Student: What surface of the target does this nanobody cover?

Tutor: It covers a patch of beta strands and adjoining loops on CdiI, a ribonuclease toxin immunity protein from Klebsiella. The patch mixes hydrophobic side chains with several glutamates.

Student: The target sequence is: MRELFGQPYDTTEENWVIKGYFDRMYSDGDFVRAIRLLVERNALNTDGAYCCFINNIENGSVEVEFAWGYPPSEEETVVVSEETCFEYLKLAAKKYIQRHPEDVCIVQGIISKLA

The starting nanobody is: DVQLVESGGGLVQAGGSLRVSCAASGRTSDIKTVGWFRQAPGKEREFVAAIKWIDGSTYYADSVKGRFTISRDSAKNTVYLQMNSLKPEDTAVYYCAAFPGFSIKLIPRRGFYQYWGQGTQVTVSS

The predicted pose of the binder on its target:
């Protein structure tokens, strides 16, 4: 089982693209490295799975862009708040720990940086 | 760091044409979208056009659609804005800007552009 959320994704769901991103990081063996970067407002990108934290220089707000596909279409791109990004990170991490209980301390330590 | 330098502004008669250029240098691998904005006297800087680096797709403000064409030369790291059928209301300082993403929802929003050029004046006379 190489996916945390699993295909097919329900594309009527607003944020299905985010599930695709975390599943790609997991299947590539990069999940822990990916979440370590996300809590620092950085991201891994690969061909077909993208994430970027984008600051608004006028008001300081932050949007998080996720995209799925090469190149991603408009329907395969979503922009969310940091709050939504980290909600999905925590959901993905819960699934990851269930499969990889040996990594619970590492993952919980990474997530604690969000508090 | 990314540097953007505009050139090609000037004075042109209504109905005429002008091409402005934006040369990018520095860490250009961080750029996913290049856009043009303009600012007329007493007005806020407004979106004009953008081009995505990855696939060359383009986006235009309604006010310039059909008259302006954005293009790129990847070998020179240069973006062009060809402005045809110019009107006096196109008079503005034209700014090149770079955006690290490619979402259509953010492309027209100037606050998300991280790098800006100095601007080039375009004046359209009657």
């Amino acid at each position: 089982m190489r996916e945390l959320f699993g295909q097919p994704y329900d594309t009527t769901e607003e944020n299905w693209v985010i599930k695709g991103y975390f599943d790609r990081m997991y299947s590539d063996g990069d999940f822990v490295r990916a979440i370590r970067l996300l809590v620092e407002r950085n991201a891994l990108n690969t061909d077909g799975a993208y994430c970027c934290f984008i600051n608004n220089i006028e008001n300081g707000s932050v949007e998080v862009e996720f995209a799925w596909g090469y190149p991603p279409s408009e329907e395969e791109t979503v922009v969310v708040s940091e709050e939504t990004c980290f909600e999905y990170l925590k959901l993905a991490a819960k699934k990851y720990i269930q499969r990889h209980p040996e990594d619970v301390c590492i993952v919980q330590g990474i997530i604690s940086k969000l508090a | 760091d990314v540097q953007l330098v505009e050139s090609g502004g000037g004075l042109v008669q209504a109905g005429g044409s002008l091409r402005v250029s934006c040369a990018a240098s520095g860490r250009t691998s961080d750029i996913k979208t290049v856009g043009w904005f303009r600012q007329a006297p007493g007005k806020e800087r407004e979106f004009v056009a953008a081009i995505k680096w990855i696939d060359g797709s383009t986006y235009y403000a309604d006010s310039v659609k059909g008259r302006f064409t954005i293009s790129r030369d990847s070998a020179k790291n240069t973006v062009y804005l060809q402005m045809n059928s110019l009107k006096p209301e196109d008079t503005a300082v034209y700014y090149c800007a770079a955006f690290p993403g490619f979402s259509i929802k953010l492309i027209p929003r100037r606050g998300f552009y991280q790098y800006w050029g100095q601007g080039t004046q375009v004046t359209v006379s009657s």

How should I read the results?

Tutor: Every structure and binding verdict here comes from computation, with no experiment behind it. Residues are numbered sequentially along each chain, without an antibody numbering scheme. Each mutant is made from, and compared with, the best design so far.

Student: What does p.Gly101Leu do in the binder's CDR3?

Tutor: Predicted binding is improved. Glycine only grazes the target's Ile54 and Glu65, whereas leucine rests against both and against Cys52. It probably fills a vacant space over the strands and buries hydrophobic surface. The change is carried forward.

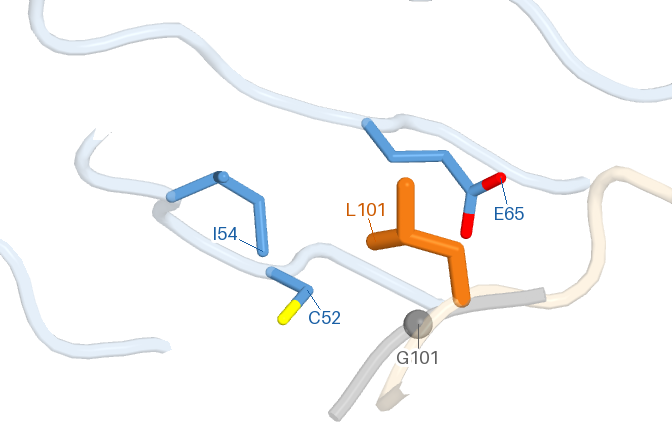
The p.Gly101Leu change beside target Cys52, Ile54 and Glu65, with the old side chain gray, the new one orange and target residues blue. Dashes in these pictures mark polar contacts in a single prediction; the description keeps to bonds found in a majority of the models.

Student: And p.Lys105Arg, further along CDR3?

Tutor: This mutant is expected to be a much weaker binder. Lys105 lies against the target's Glu74 and makes a backbone hydrogen bond to it, while arginine holds no lasting contact. Both are positive, so the side chain's shape seems to matter here. Lysine stays.

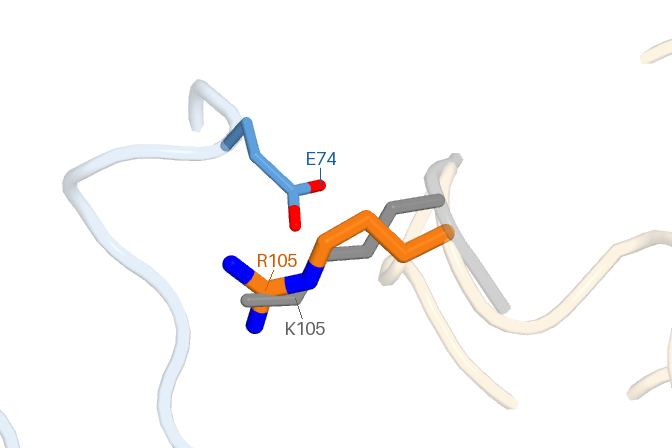
The p.Lys105Arg change, shown with target Glu74.

Student: What about p.Arg110Phe in the same loop?

Tutor: The predicted effect is negative. Arginine sits against the target's Glu58, and phenylalanine touches both Glu58 and Ile57. The added contact may not repay the loss of a positive charge beside an acidic residue. The binder's Lys105 also loses its backbone hydrogen bond to target Glu74.

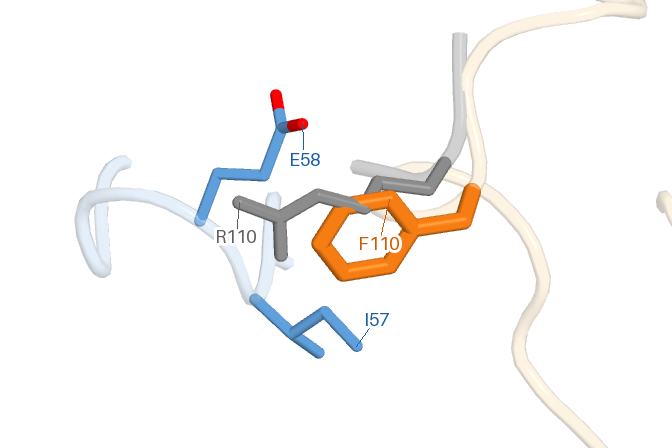
The p.Arg110Phe change beside target Ile57 and Glu58.

Student: How does p.Gly111Tyr fare, next door?

Tutor: Predicted binding is reduced. Glycine skims the target from Ile54 to Glu58. Tyrosine makes a backbone-to-backbone hydrogen bond with Ile57 and leans on Glu58, but the binder's Arg110 stops resting on that glutamate. The ring may be displacing its neighbor.

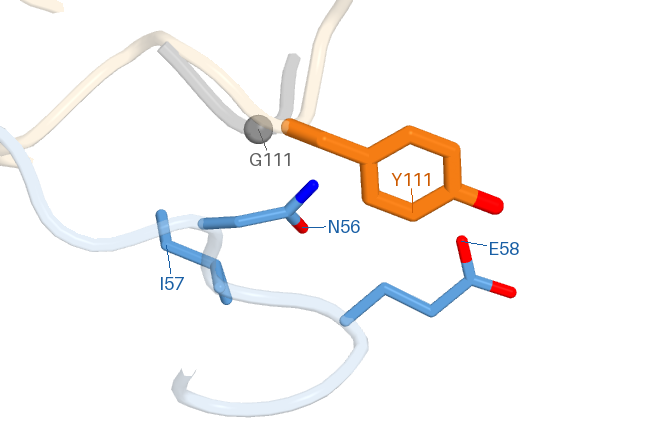
The p.Gly111Tyr change with target Asn56, Ile57 and Glu58.

Student: What happens with p.Pro108Asp, also in CDR3?

Tutor: This mutant is expected to be a stronger binder. Neither residue has a stable contact with the target, so direct contacts don't explain it. Elsewhere, binder Phe102 settles against target Glu65 and binder Ser103 against target Thr77, while the salt bridge from binder Arg109 to target Glu58 is among the losses. Removing proline's backbone constraint may let the loop sit differently. The best design so far now carries p.Gly101Leu/p.Pro108Asp.

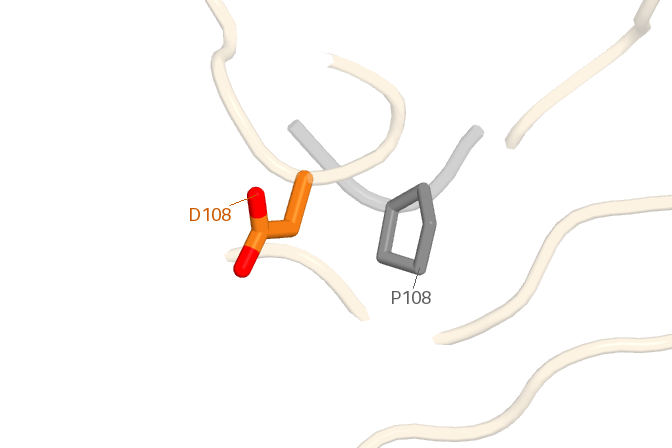
The p.Pro108Asp change, with no target residue near enough to draw.

Student: What does p.Phe102Trp do, earlier in that loop?

Tutor: Predicted binding is essentially unchanged. Phenylalanine nestles among the target's Tyr50, Glu65, Ala67 and Pro72, with a backbone hydrogen bond to Glu65. Tryptophan keeps all of this and also reaches Pro71. The site appears to accept a larger aromatic ring without rewarding it, and phenylalanine stays.

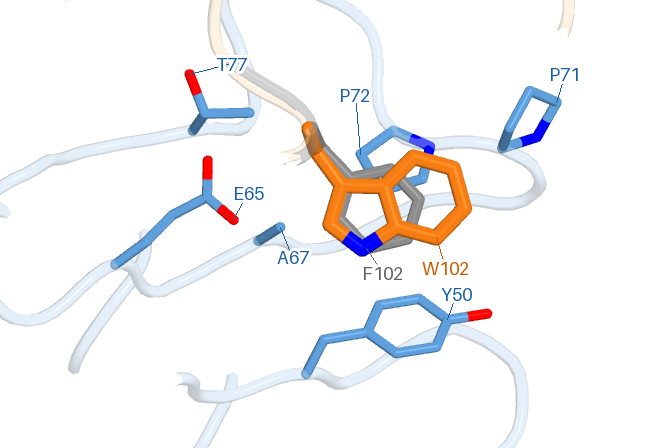
The p.Phe102Trp change among target Tyr50, Glu65, Ala67, Pro71, Pro72 and Thr77.

Student: And p.Tyr113Phe, toward the end of CDR3?

Tutor: It has a negative predicted effect. Either ring only brushes the target's Ile57, and the mutant even gains a salt bridge between binder Lys52 and target Glu74. The contacts leave the cost of removing the hydroxyl unexplained.

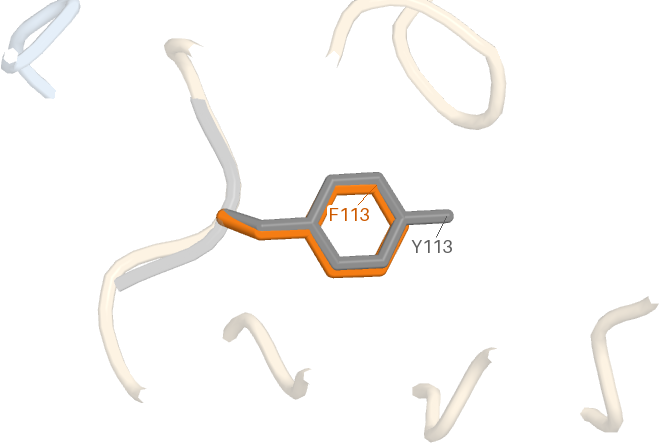
The p.Tyr113Phe change, with no target residue close enough to appear.

Student: What about p.Leu106Arg, in the middle of CDR3?

Tutor: Predicted binding is sharply reduced. Leucine lies against the target's Glu63 and Val79. Arginine forms a salt bridge with Glu63 but gives up Val79, and the binder's Lys105 loses its salt bridge to target Glu74 and a hydrogen bond to target Thr77. The new charge pair seems a poor trade for hydrophobic contact and a well-seated neighbor.

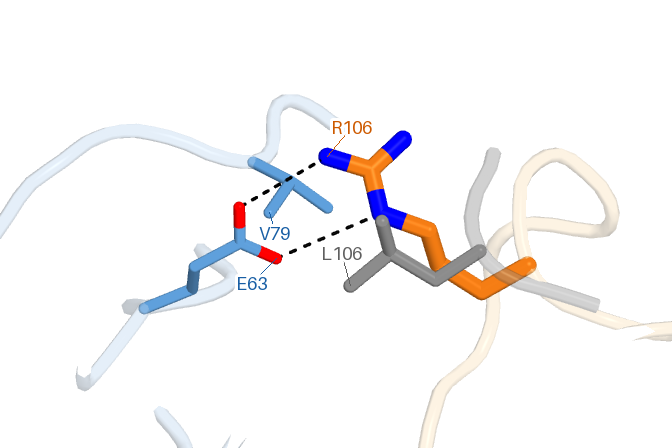
The p.Leu106Arg change beside target Glu63 and Val79.

Student: How does the binder respond to p.Gly111Glu?

Tutor: It is expected to bind more weakly. The backbone hydrogen bond with target Ile57 survives, and glutamate adds contact with Asn56 and Glu58, but it brings like charges together at Glu58. As with tyrosine, binder Arg110 no longer rests on Glu58. Crowding could therefore explain both mutants, with repulsion an extra burden here.

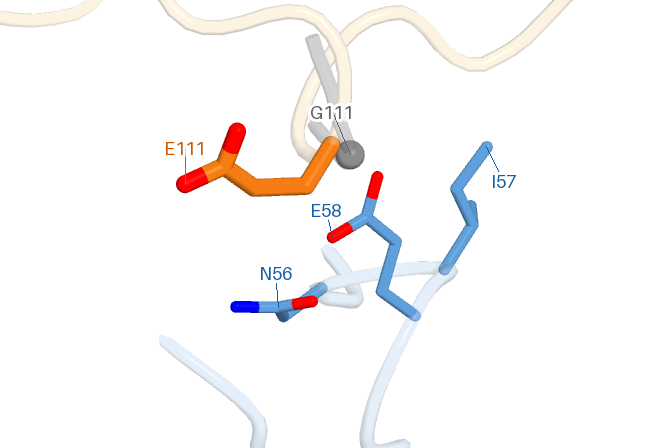
The p.Gly111Glu change with target Asn56, Ile57 and Glu58.

Student: What comes of p.Lys105Trp?

Tutor: The predicted effect is strongly negative. In the best design so far, Lys105 forms a salt bridge with the target's Glu74, hydrogen-bonds to Thr77's side chain and backbone, and touches Val79. Tryptophan retains only the Val79 contact. Together with the arginine result, this suggests a site suited to a slender chain with a compact charged tip.

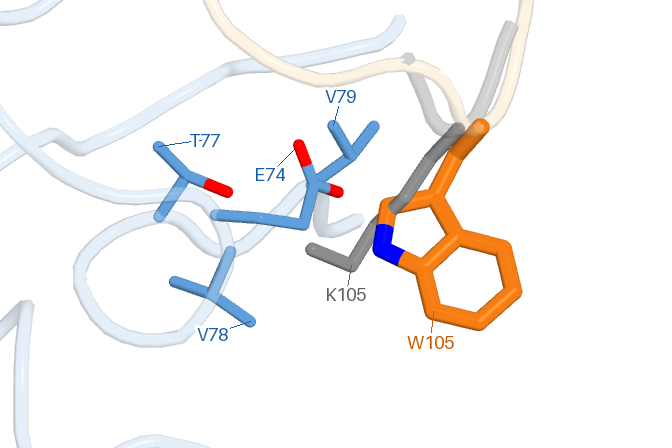
The p.Lys105Trp change near target Glu74, Thr77, Val78 and Val79.

Student: And p.Leu101Val?

Tutor: Predicted binding is reduced. Valine meets the same target residues as leucine, Cys52, Ile54 and Glu65, but the binder's Pro100 and Gln114 both lose contact with target Ile54. A shorter, beta-branched side chain may fill the space less well and shift the surrounding loop.

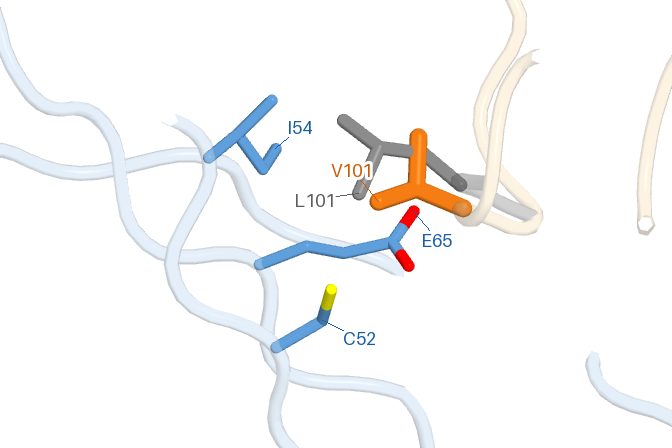
The p.Leu101Val change beside target Cys52, Ile54 and Glu65.

Student: What does p.Phe102Asn do?

Tutor: This mutant is expected to be a far weaker binder. It cannot be placed reliably on the target, so its contacts are unknown. A small polar amide presumably cannot replace the ring that sits among the target's Tyr50, Glu65, Ala67 and Pro72.

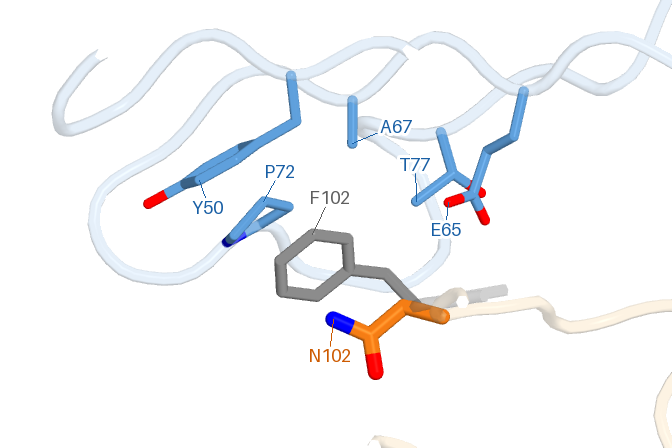
The p.Phe102Asn change laid onto the earlier design's pose, with target Tyr50, Glu65, Ala67, Pro72 and Thr77.

Student: What about p.Phe112Ser, late in CDR3?

Tutor: Predicted binding is greatly reduced. Phenylalanine spreads across the target's Ile54, Asn55, Asn56 and Glu63, a surface serine hardly reaches. A salt bridge appears between binder Arg109 and target Glu63, but it apparently cannot make up for the surface the ring buries.

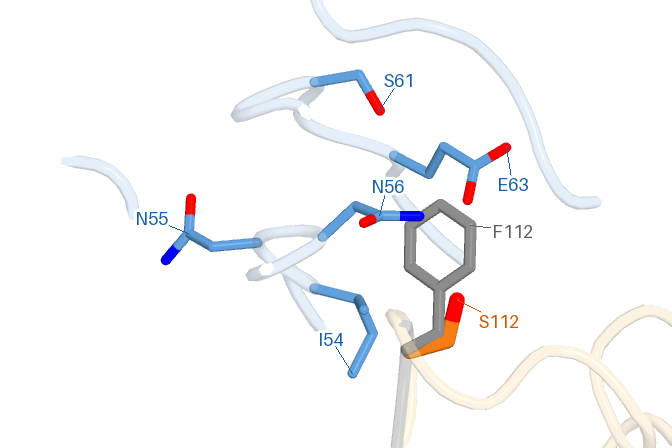
The p.Phe112Ser change among target Ile54, Asn55, Asn56, Ser61 and Glu63.

Student: How does p.Ile54Phe fare, in the binder's CDR2?

Tutor: The predicted effect is about neutral. Both side chains rest on the target's Pro71, and the ring finds no further partner. Either hydrophobic residue seems adequate against this loop, and isoleucine is retained.

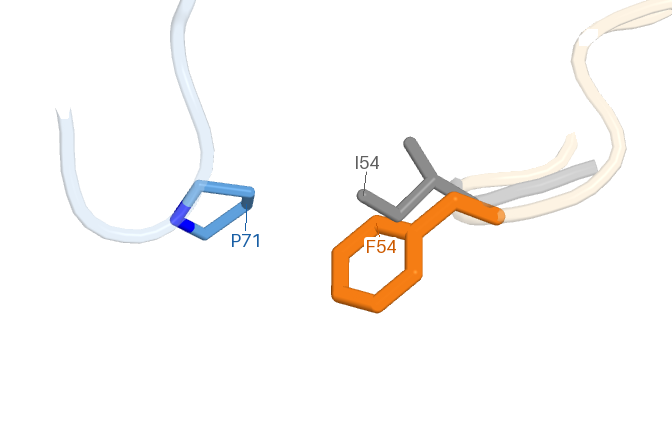
The binder's p.Ile54Phe change beside target Pro71.

Student: Back in CDR3, what happens with p.Phe102Gly?

Tutor: A much weaker binder is expected. Glycine keeps none of phenylalanine's contacts, not even the backbone hydrogen bond to target Glu65. Binder Ser103 also loses its backbone bond to Glu65, though it gains another hydrogen bond there. The ring probably helps hold this stretch of backbone in position.

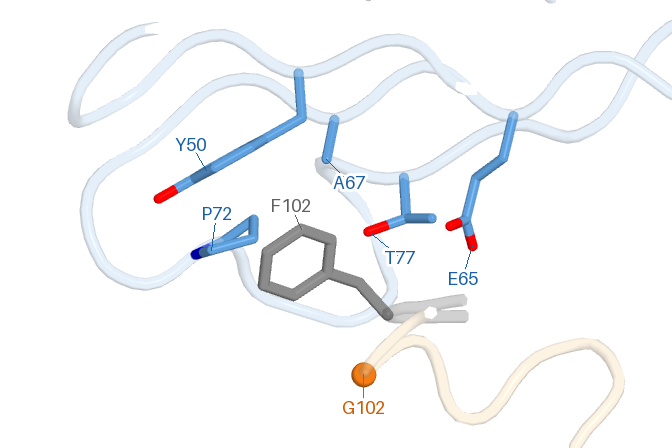
The p.Phe102Gly change with target Tyr50, Glu65, Ala67, Pro72 and Thr77.

Student: And p.Phe102Leu?

Tutor: The predicted effect is negative, though less so than with glycine or asparagine. Leucine keeps contact with target Tyr50 and the backbone hydrogen bond to Glu65, but no longer lies against Glu65, Ala67 or Pro72. Binder Ile54 also leaves target Pro71. Hydrophobic bulk seems to do part of the job, with an aromatic ring needed to span the site.

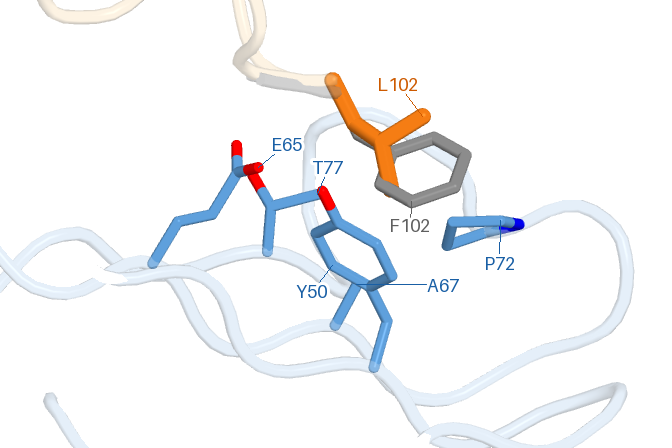
The p.Phe102Leu change among target Tyr50, Glu65, Ala67, Pro72 and Thr77.

Student: What does p.Leu101Gly do?

Tutor: Predicted binding is heavily reduced. Restoring glycine trades leucine's hold on the target's Cys52, Ile54 and Glu65 for faint contact with the latter two. Binder Phe102 also loses target Ala67 and Pro72, suggesting that leucine both fills space and helps seat the adjacent ring.

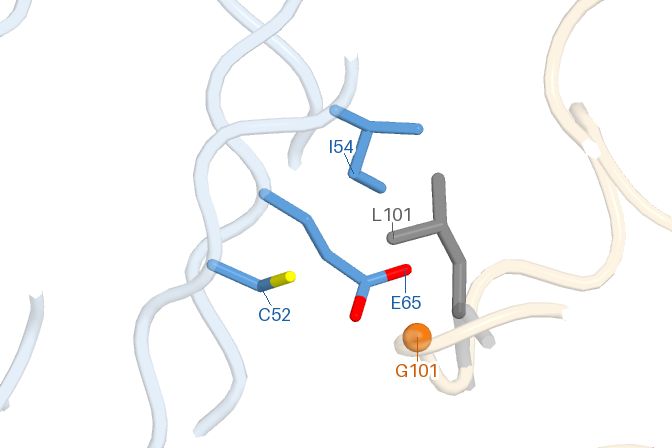
The p.Leu101Gly change beside target Cys52, Ile54 and Glu65.

Student: Which design comes out best overall?

Tutor: The one carrying p.Gly101Leu/p.Pro108Asp. It is expected to be a much stronger binder than the starting nanobody, and its interface is modelled with confidence. Its sequence is: DVQLVESGGGLVQAGGSLRVSCAASGRTSDIKTVGWFRQAPGKEREFVAAIKWIDGSTYYADSVKGRFTISRDSAKNTVYLQMNSLKPEDTAVYYCAAFPLFSIKLIDRRGFYQYWGQGTQVTVSS

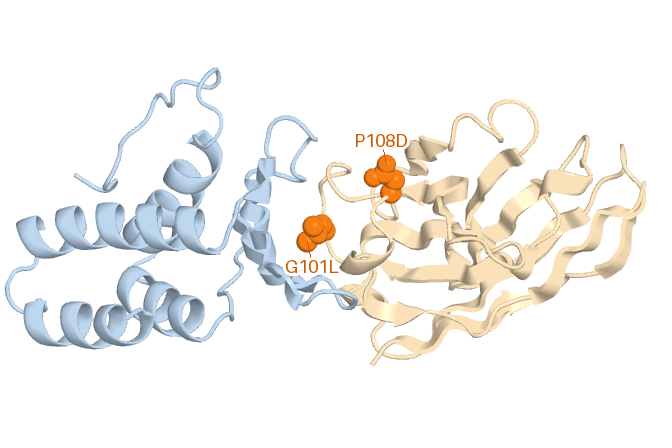
The whole final complex, with the target pale blue, the binder pale orange and the side chains from p.Gly101Leu/p.Pro108Asp as orange spheres.

Student: So what does this target want from a binder?

Tutor: The predictions favor a CDR3 that lays hydrophobic side chains across the strands. That means leucine at binder position 101 over target Cys52 and Ile54, and phenylalanine or tryptophan at 102 against target Tyr50, Ala67 and Pro72. It also means leucine at 106 on target Val79, and phenylalanine at 112 across target Ile54 to Asn56.

Around that core, they favor lysine at 105 for target Glu74 and Thr77, arginine at 110 for target Glu58, and glycine at 111, whose backbone pairs with target Ile57. They also prefer aspartate to proline at 108 and tyrosine to phenylalanine at 113, for reasons the contacts don't settle.

They argue against shrinking the hydrophobic anchors, adding bulk at 111, or treating arginine as interchangeable with Lys105. Although the surface is acidic, trading Leu106 for a salt bridge carries a large predicted cost.